# Mutating a nanobody against GADD45β

The target is growth arrest and DNA damage inducible beta (GADD45β).

Target sequence: MTLEELVACDNAAQKMQTVSAAVEELLVAAQRQDRLTVGVYESAKLMNVDPDCVVLCLLAIDEEEEDDIALQIHFTLIQSFCCDNDINIVRVSGMQRLAQLLGEPAETQGTTEARDLHCLLVTNPHTDAWKSHSLVEVASYCEESRGNNQWVPYISLQER

Starting nanobody, numbered sequentially along the chain: QVQLQESGGGLVQAGGSLRLSCTYSGQTSDISDLGWFRQAPGKERETVATIIIVFGYIQYADAVKGRFTISRDNAKDTVYLEMNSLKPEDTAVYYCASWDGRYFSSTPSNWGQGTQVTVSS

This is the structural model for those sequences.
């Protein structure tokens, strides 16, 4: 392994760690501030009605689900919509971590239905650009990835 | 709960045309997708055509492309299957189906009772 290969490997791992932390912080903050839409269906509805309020789209999938044809079709349609509307979009793995971050199902007694976490929208519905350092970091990652011809960059959320 | 009712089946000669209708009722705001399926005697049920409502995205089985058209009339809560250039191989029970948008699933959550289409040679 050359020195150049070793340095490139370190830089990629550090960049992934930084953007992963930014995504986690962003999602927690967005949910707390009622700026998070959860679910493939709910996200598609919002994008069709008010796409201008969407500032980031996350498509979440682990390797075990990549052969689900229906899910892949829905992801393709959402990606196309985001591209047409200049919405930053990322693909995320780590569904268990994502569930942990967004937490707890409603504490309703007797319900066992899990939320659909395959698609999440971060929104800013009304005012000045929402001042979020984490959003800026994720947006910068998306811009850099497009410069490298990766239109939907990948982010890994890892269990600790 | 969503209820689905098909109509429009019948006997038709090869080369003919038929229009199937499916009226949906109940909690229709939960419907994310609609589709037509068919099951010929001795065969497994197969997809004919589907529509993802929010995107207007339509897919057809290869066997029916160019001959069948799915469409929807939202004012009447009805989805249609226009079947042209019918062949004996199109003989089957045709089912209307819907997906529940509250849950992501690759299989429909609601089915109609089916309508028989018979194409004679």
């Amino acid at each position: 392994m050359t020195l150049e290969e070793l340095v490139a490997c370190d830089n990629a791992a550090q960049k992934m760690q930084t953007v992963s932390a930014a995504v986690e912080e962003l999602l927690v903050a967005a949910q707390r501030q009622d700026r998070l839409t959860v679910g493939v269906y709910e996200s598609a509805k919002l994008m069709n009605v008010d796409p201008d309020c969407v500032v980031l789209c996350l498509l979440a999938i682990d390797e075990e689900e990549e052969d689900d044809i229906a899910l892949q079709i829905h992801f393709t349609l959402i990606q196309s919509f985001c591209c047409d509307n200049d919405i930053n979009i990322v693909r995320v793995s780590g569904m268990q971590r994502l569930a942990q971050l967004l937490g707890e199902p409603a504490e309703t007694q007797g319900t066992t239905e899990a939320r659909d976490l395959h698609c999440l929208l971060v929104t800013n519905p009304h005012t000045d650009a929402w001042k979020s350092h984490s959003l800026v970091e994720v947006a910068s990652y998306c811009e850099e990835s497009r410069g490298n011809n990766q239109w939907v960059p990948y982010i890994s959320l890892q269990e600790r | 709960q969503v209820q689905l009712q098909e109509s429009g089946g019948g006997l038709v000669q090869a080369g003919g045309s038929l229009r199937l209708s499916c009226t949906y009722s109940g909690q229709t705001s939960d419907i994310s997708d609609l589709g037509w399926f068919r099951q010929a005697p001795g065969k497994e049920r197969e997809t004919v055509a589907t529509i993802i409502i929010v995107f207007g995205y339509i897919q057809y089985a290869d066997a029916v492309k160019g001959r069948f058209t799915i469409s929807r009339d939202n004012a009447k809560d009805t989805v249609y299957l226009e079947m042209n250039s019918l062949k004996p191989e199109d003989t089957a029970v045709y089912y209307c189906a819907s997906w529940d948008g509250r849950y992501f699933s690759s299989t429909p959550s609601n089915w109609g009772q089916g309508t028989q289409v018979t194409v004679s040679s």

Every structure, gain and loss described here is computed rather than measured.

## 1. G101P and F104Y

In the nanobody's CDR3, G101 grazes target Y41, while F104 rests against target V40, A70, L71 and H74. The mutant is predicted to bind more tightly and becomes the parent sequence.

P101 meets target E42. Y104 lies against target Y41, D68, L71, D116 and H118, hydrogen bonding to D68 and the L71 backbone. Its added hydroxyl plausibly anchors the ring, although this mutant cannot separate the two mutations.

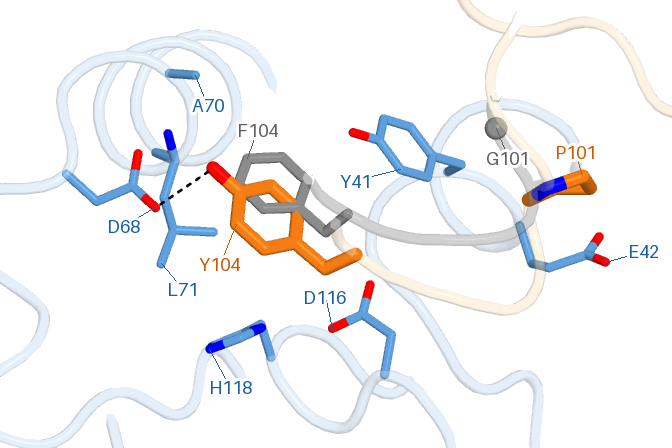
F104Y and G101P near target E42, D68 and L71, with old side chains gray, new ones orange and target residues blue. In every panel, a dashed line is a polar contact in that particular model; a bond that most other predictions lack is treated as absent in the text.

## 2. W99K, Y103L and Y104R

These CDR3 aromatics all touch the target: W99 at Y41, Y103 at E113 and A114, and Y104 around D68 and L71. Replacing them is expected to reduce affinity sharply.

No reliable binding pose emerges. Exchanging broad rings for flexible, mostly charged side chains probably removes too much packing.

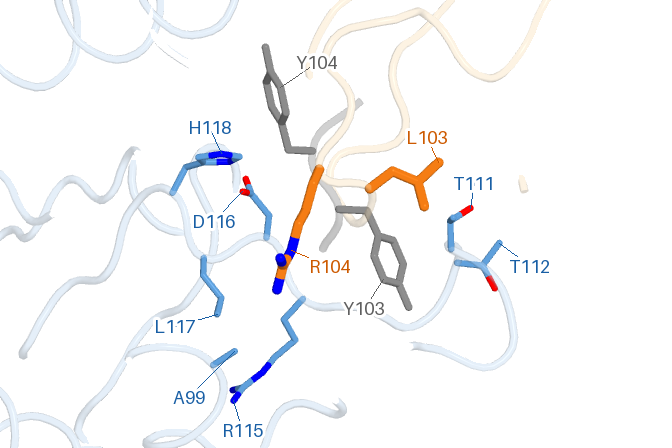
Y104R and Y103L with target R115, D116 and H118.

## 3. D33Q, P101R and S109A

D33 in CDR1 touches target Y41 and hydrogen bonds to H74, P101 meets target E42, and S109 has no steady partner. The modelled interface deteriorates.

Q33 keeps only the hydrogen bond, and A109 makes no lasting contact. R101 touches target Y41 and forms a salt bridge with E42, but approaches the positive K45, which also loses its salt bridge to nanobody D30. Repulsion may offset the new attraction.

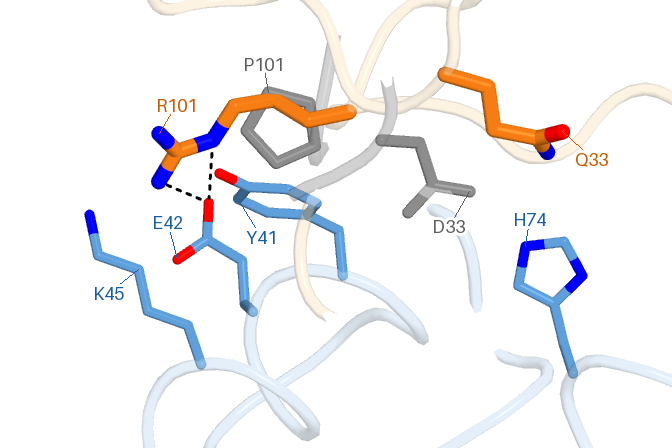
P101R and D33Q with target Y41, E42, K45 and H74.

## 4. I52V, V54S and Y57L

In CDR2, I52 contacts target H74, V54 touches A44, K45 and N48, and Y57 covers I73 and L77. Predicted binding is much weaker.

The mutant cannot be placed with confidence. Each replacement is smaller or more polar, which likely thins the hydrophobic cover over these target helices.

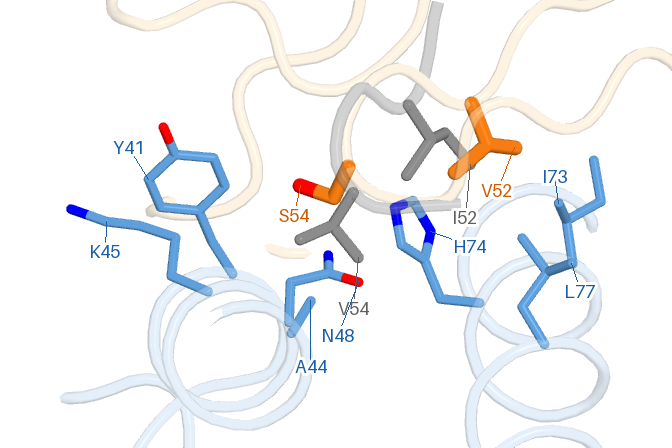
V54S and I52V with target A44, K45, N48 and H74.

## 5. S32K, D33E and F55W

S32 in CDR1 touches target Y41 and K45, and D33 contacts Y41 and H74. F55 in CDR2 sits against target A44, L77, I78 and F81. These mutations are expected to enhance affinity greatly, and the parent sequence takes on all three.

W55 keeps those partners and adds target M47 and N48. The longer E33 hydrogen bonds to both Y41 and H74, while K32 leans on Y41. Broader packing and better reach may together outweigh the like charges of K32 and target K45, and the loss of the D30 salt bridge.

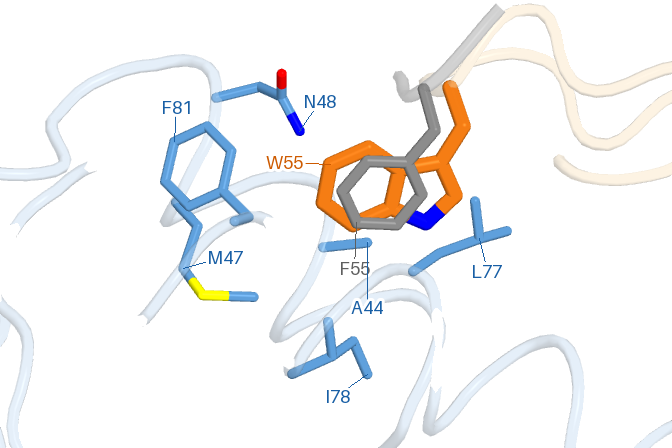
F55W with target A44, M47, N48, L77, I78 and F81.

## 6. E33V, W55N and R102S

E33 bonds to target Y41 and H74, W55 covers the patch around target L77, and R102 forms a backbone hydrogen bond with target D116. The combination is predicted to be very harmful.

No convincing complex results. Valine's side chain cannot hydrogen bond, and asparagine is a small, polar substitute for tryptophan, so either could be responsible. The effect of R102S is unclear.

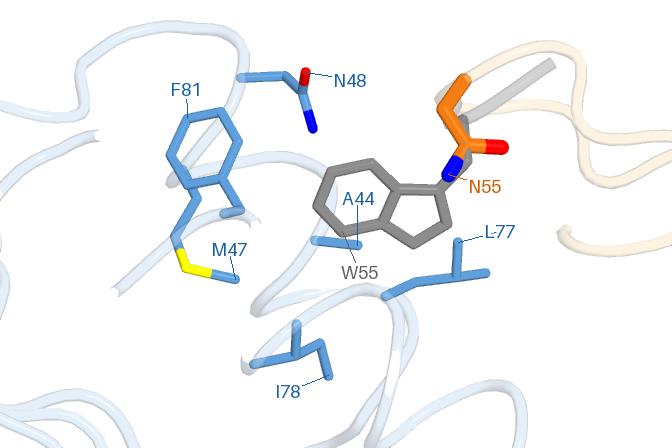
W55N, overlaid on the parent's pose, with target A44, L77, I78 and F81.

## 7. S106T

S106 in CDR3 only brushes target D68 and A70. With threonine here, the nanobody is predicted to bind far more weakly.

Its pose becomes uncertain, which such faint contacts do not explain. The branched side chain might disturb the loop that holds Y104.

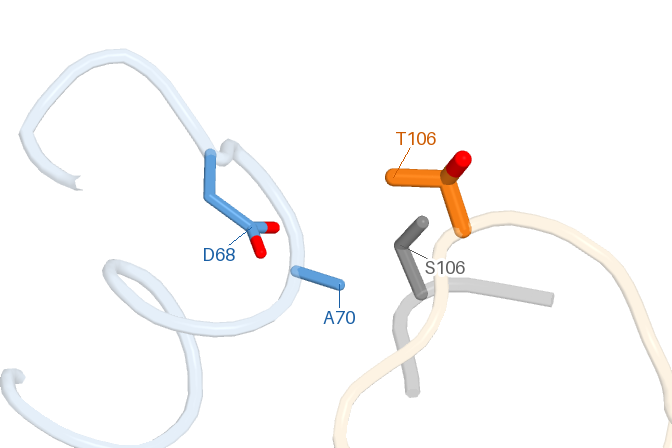
S106T with target D68 and A70.

## 8. P101G

P101 now rests on target Y41. Restoring glycine is predicted to be helpful, and this mutant becomes the parent sequence.

G101 hardly touches Y41, but nanobody Y103 gains target R115 and D116, and Q59 reaches target I73. K32 no longer crowds target K45, though W55 loses target M47 and R102 loses its backbone bond. Glycine may let CDR3 settle more comfortably, which suggests that F104Y drove the first mutant's gain.

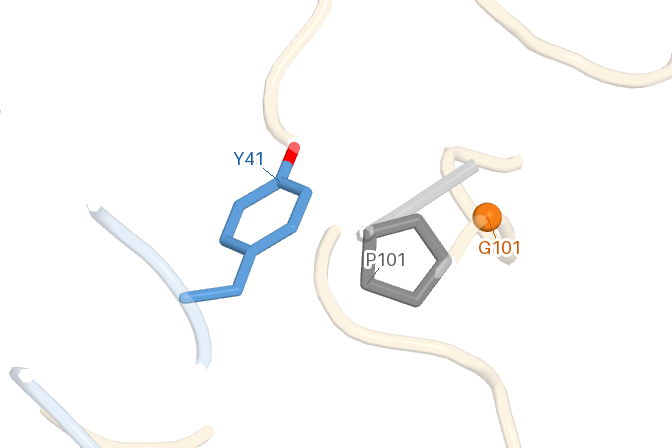
P101G beside target Y41.

## 9. K32S, W55F and Y104F

K32 touches target Y41, and W55 spans target A44, N48, L77, I78 and F81. Y104 contacts target V40, Y41, L71 and H74 and bonds to D68 and the L71 backbone. When all three revert, the modelled interface deteriorates badly.

S32 still meets Y41, but F55 misses N48 and F81, and F104 cannot make either hydrogen bond. Nanobody E33 also loses its hold on target Y41 and H74, suggesting that it depends on the surrounding residues.

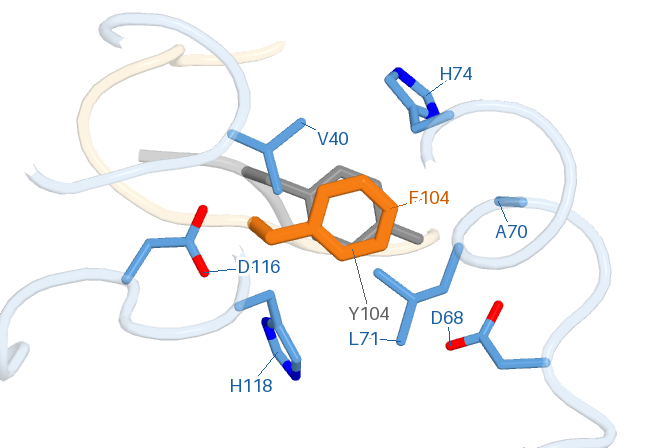
Y104F with target V40, D68, A70, L71 and H74.

## 10. E33Y

E33 hydrogen bonds to target Y41 and H74. Tyrosine in its place is expected to reduce affinity substantially.

Y33 touches both residues but bonds only to H74. In CDR2, V54 and W55 lose target N48, and Q59 loses target I73. The bulky ring probably shifts the nanobody, whereas glutamate can link both partners in less space.

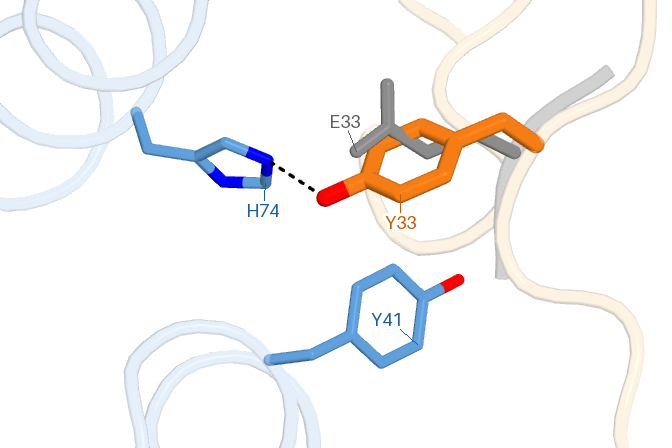
E33Y with target Y41 and H74.

## 11. G101A

G101 makes only a glancing contact with target Y41. The alanine mutant is predicted to bind more weakly.

A101 has no steady partner, and nanobody Q59, Y103 and Y104 lose contact with target I73, R115 and Y41, respectively. As with proline, the cost may come from restricting the loop's backbone.

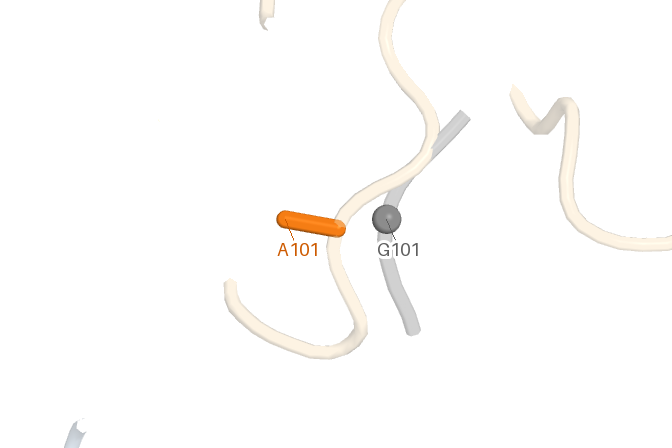
G101A, with no target residue near enough to be drawn.

## 12. V54S, Y57G and S105G

V54 contacts target A44 and N48, Y57 covers target I73 and L77, and S105 skims target Y41. A steep fall in affinity is expected.

No dependable pose is found. As in mutant 4, positions 54 and 57 lose hydrophobic surface together, and the new glycines may also loosen their loops.

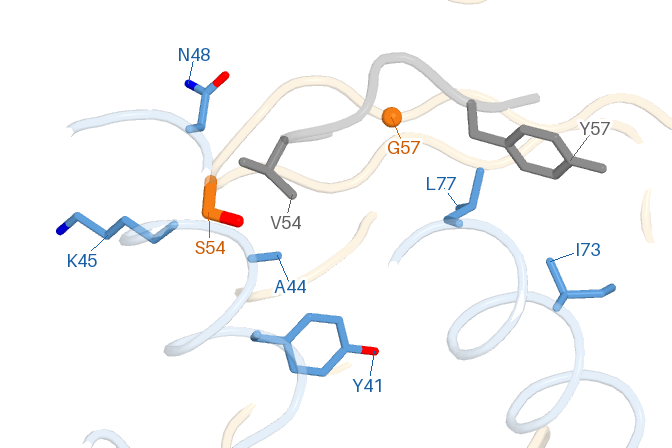
V54S and Y57G with target A44, N48, I73 and L77.

## 13. Y57P

The ring of Y57 lies across target I73 and L77. Proline here is predicted to be strongly harmful.

P57 reaches only L77, while nanobody V54 and W55 lose target N48. Proline seems too short to span the helix surface and may also distort CDR2.

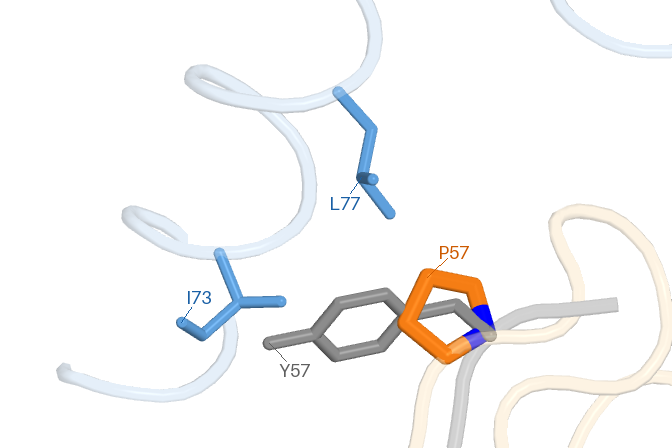
Y57P with target I73 and L77.

## 14. W55Y and Y103V

W55 spreads from target A44 and N48 to L77, I78 and F81, while Y103 contacts target R115 and D116. The mutant is predicted to bind much more weakly.

Y55 retains just A44 and L77, and V103 just D116. Both sites lose coverage, so either may contribute. Tyrosine's smaller ring and polar tip appear ill suited to the largely hydrophobic patch facing position 55.

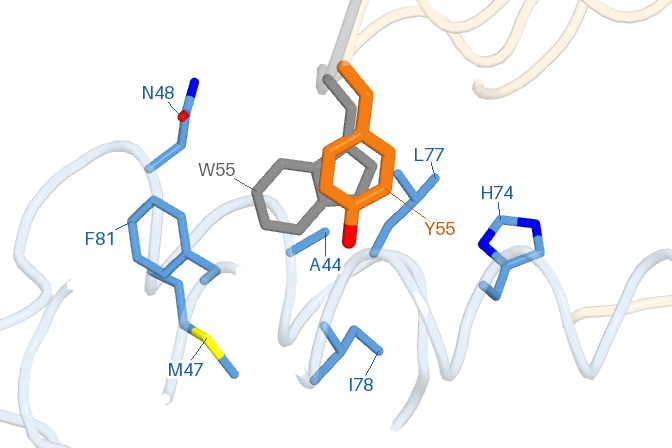
W55Y with target A44, N48, L77, I78 and F81.

## 15. Y57I, S105D and S106A

Y57 contacts target I73 and L77, while S105 and S106 lightly touch target Y41 and D68, respectively. The modelled interface deteriorates markedly.

I57 keeps only L77, and neither D105 nor A106 has a steady partner. Hydrophobicity alone may not replace tyrosine's reach, but the serine mutations could also matter, particularly given the result for S106T.

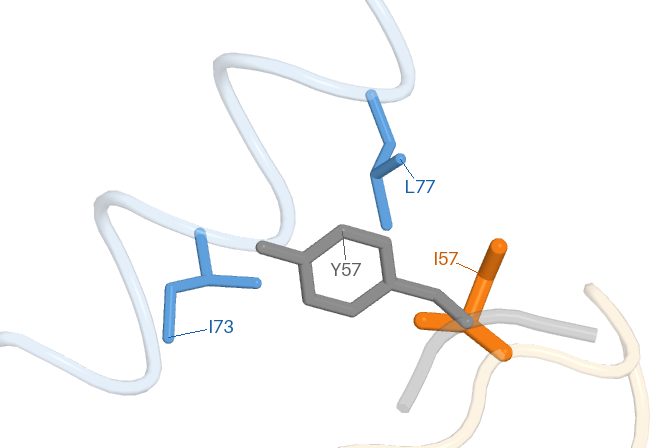
Y57I with target I73 and L77.

## The resulting nanobody

Mutant 8 is the best overall, carrying S32K, D33E, F55W and F104Y. Its interface is modelled with confidence, and it is predicted to bind far more tightly than the starting nanobody.

Final sequence: QVQLQESGGGLVQAGGSLRLSCTYSGQTSDIKELGWFRQAPGKERETVATIIIVWGYIQYADAVKGRFTISRDNAKDTVYLEMNSLKPEDTAVYYCASWDGRYYSSTPSNWGQGTQVTVSS

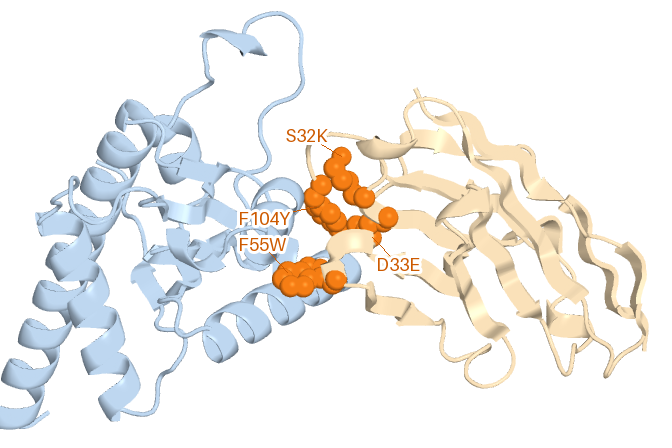
The whole final complex, with the target pale blue, the nanobody pale orange and the side chains that differ from the start as orange spheres.

## What the target wants

The predictions favor broad aromatic cover of the target's helices. In CDR2, this means tryptophan at 55 against target A44, N48, L77, I78 and F81, and tyrosine at 57 across I73 and L77. Hydrophobic I52 and V54 flank this patch, although neither was tested alone.

They also favor well-placed hydrogen bonds: glutamate at nanobody position 33 linking target Y41 and H74, and tyrosine at 104 reaching target D68 and the L71 backbone. Nanobody K32 adds packing against target Y41, and Y103 against R115 and D116, but their individual contributions remain unknown.

In the nanobody, the models argue against shrinking the interface aromatics, putting a bulky ring at 33 or replacing G101. S106 is also best retained, since even a residue with little contact may help hold its loop in shape.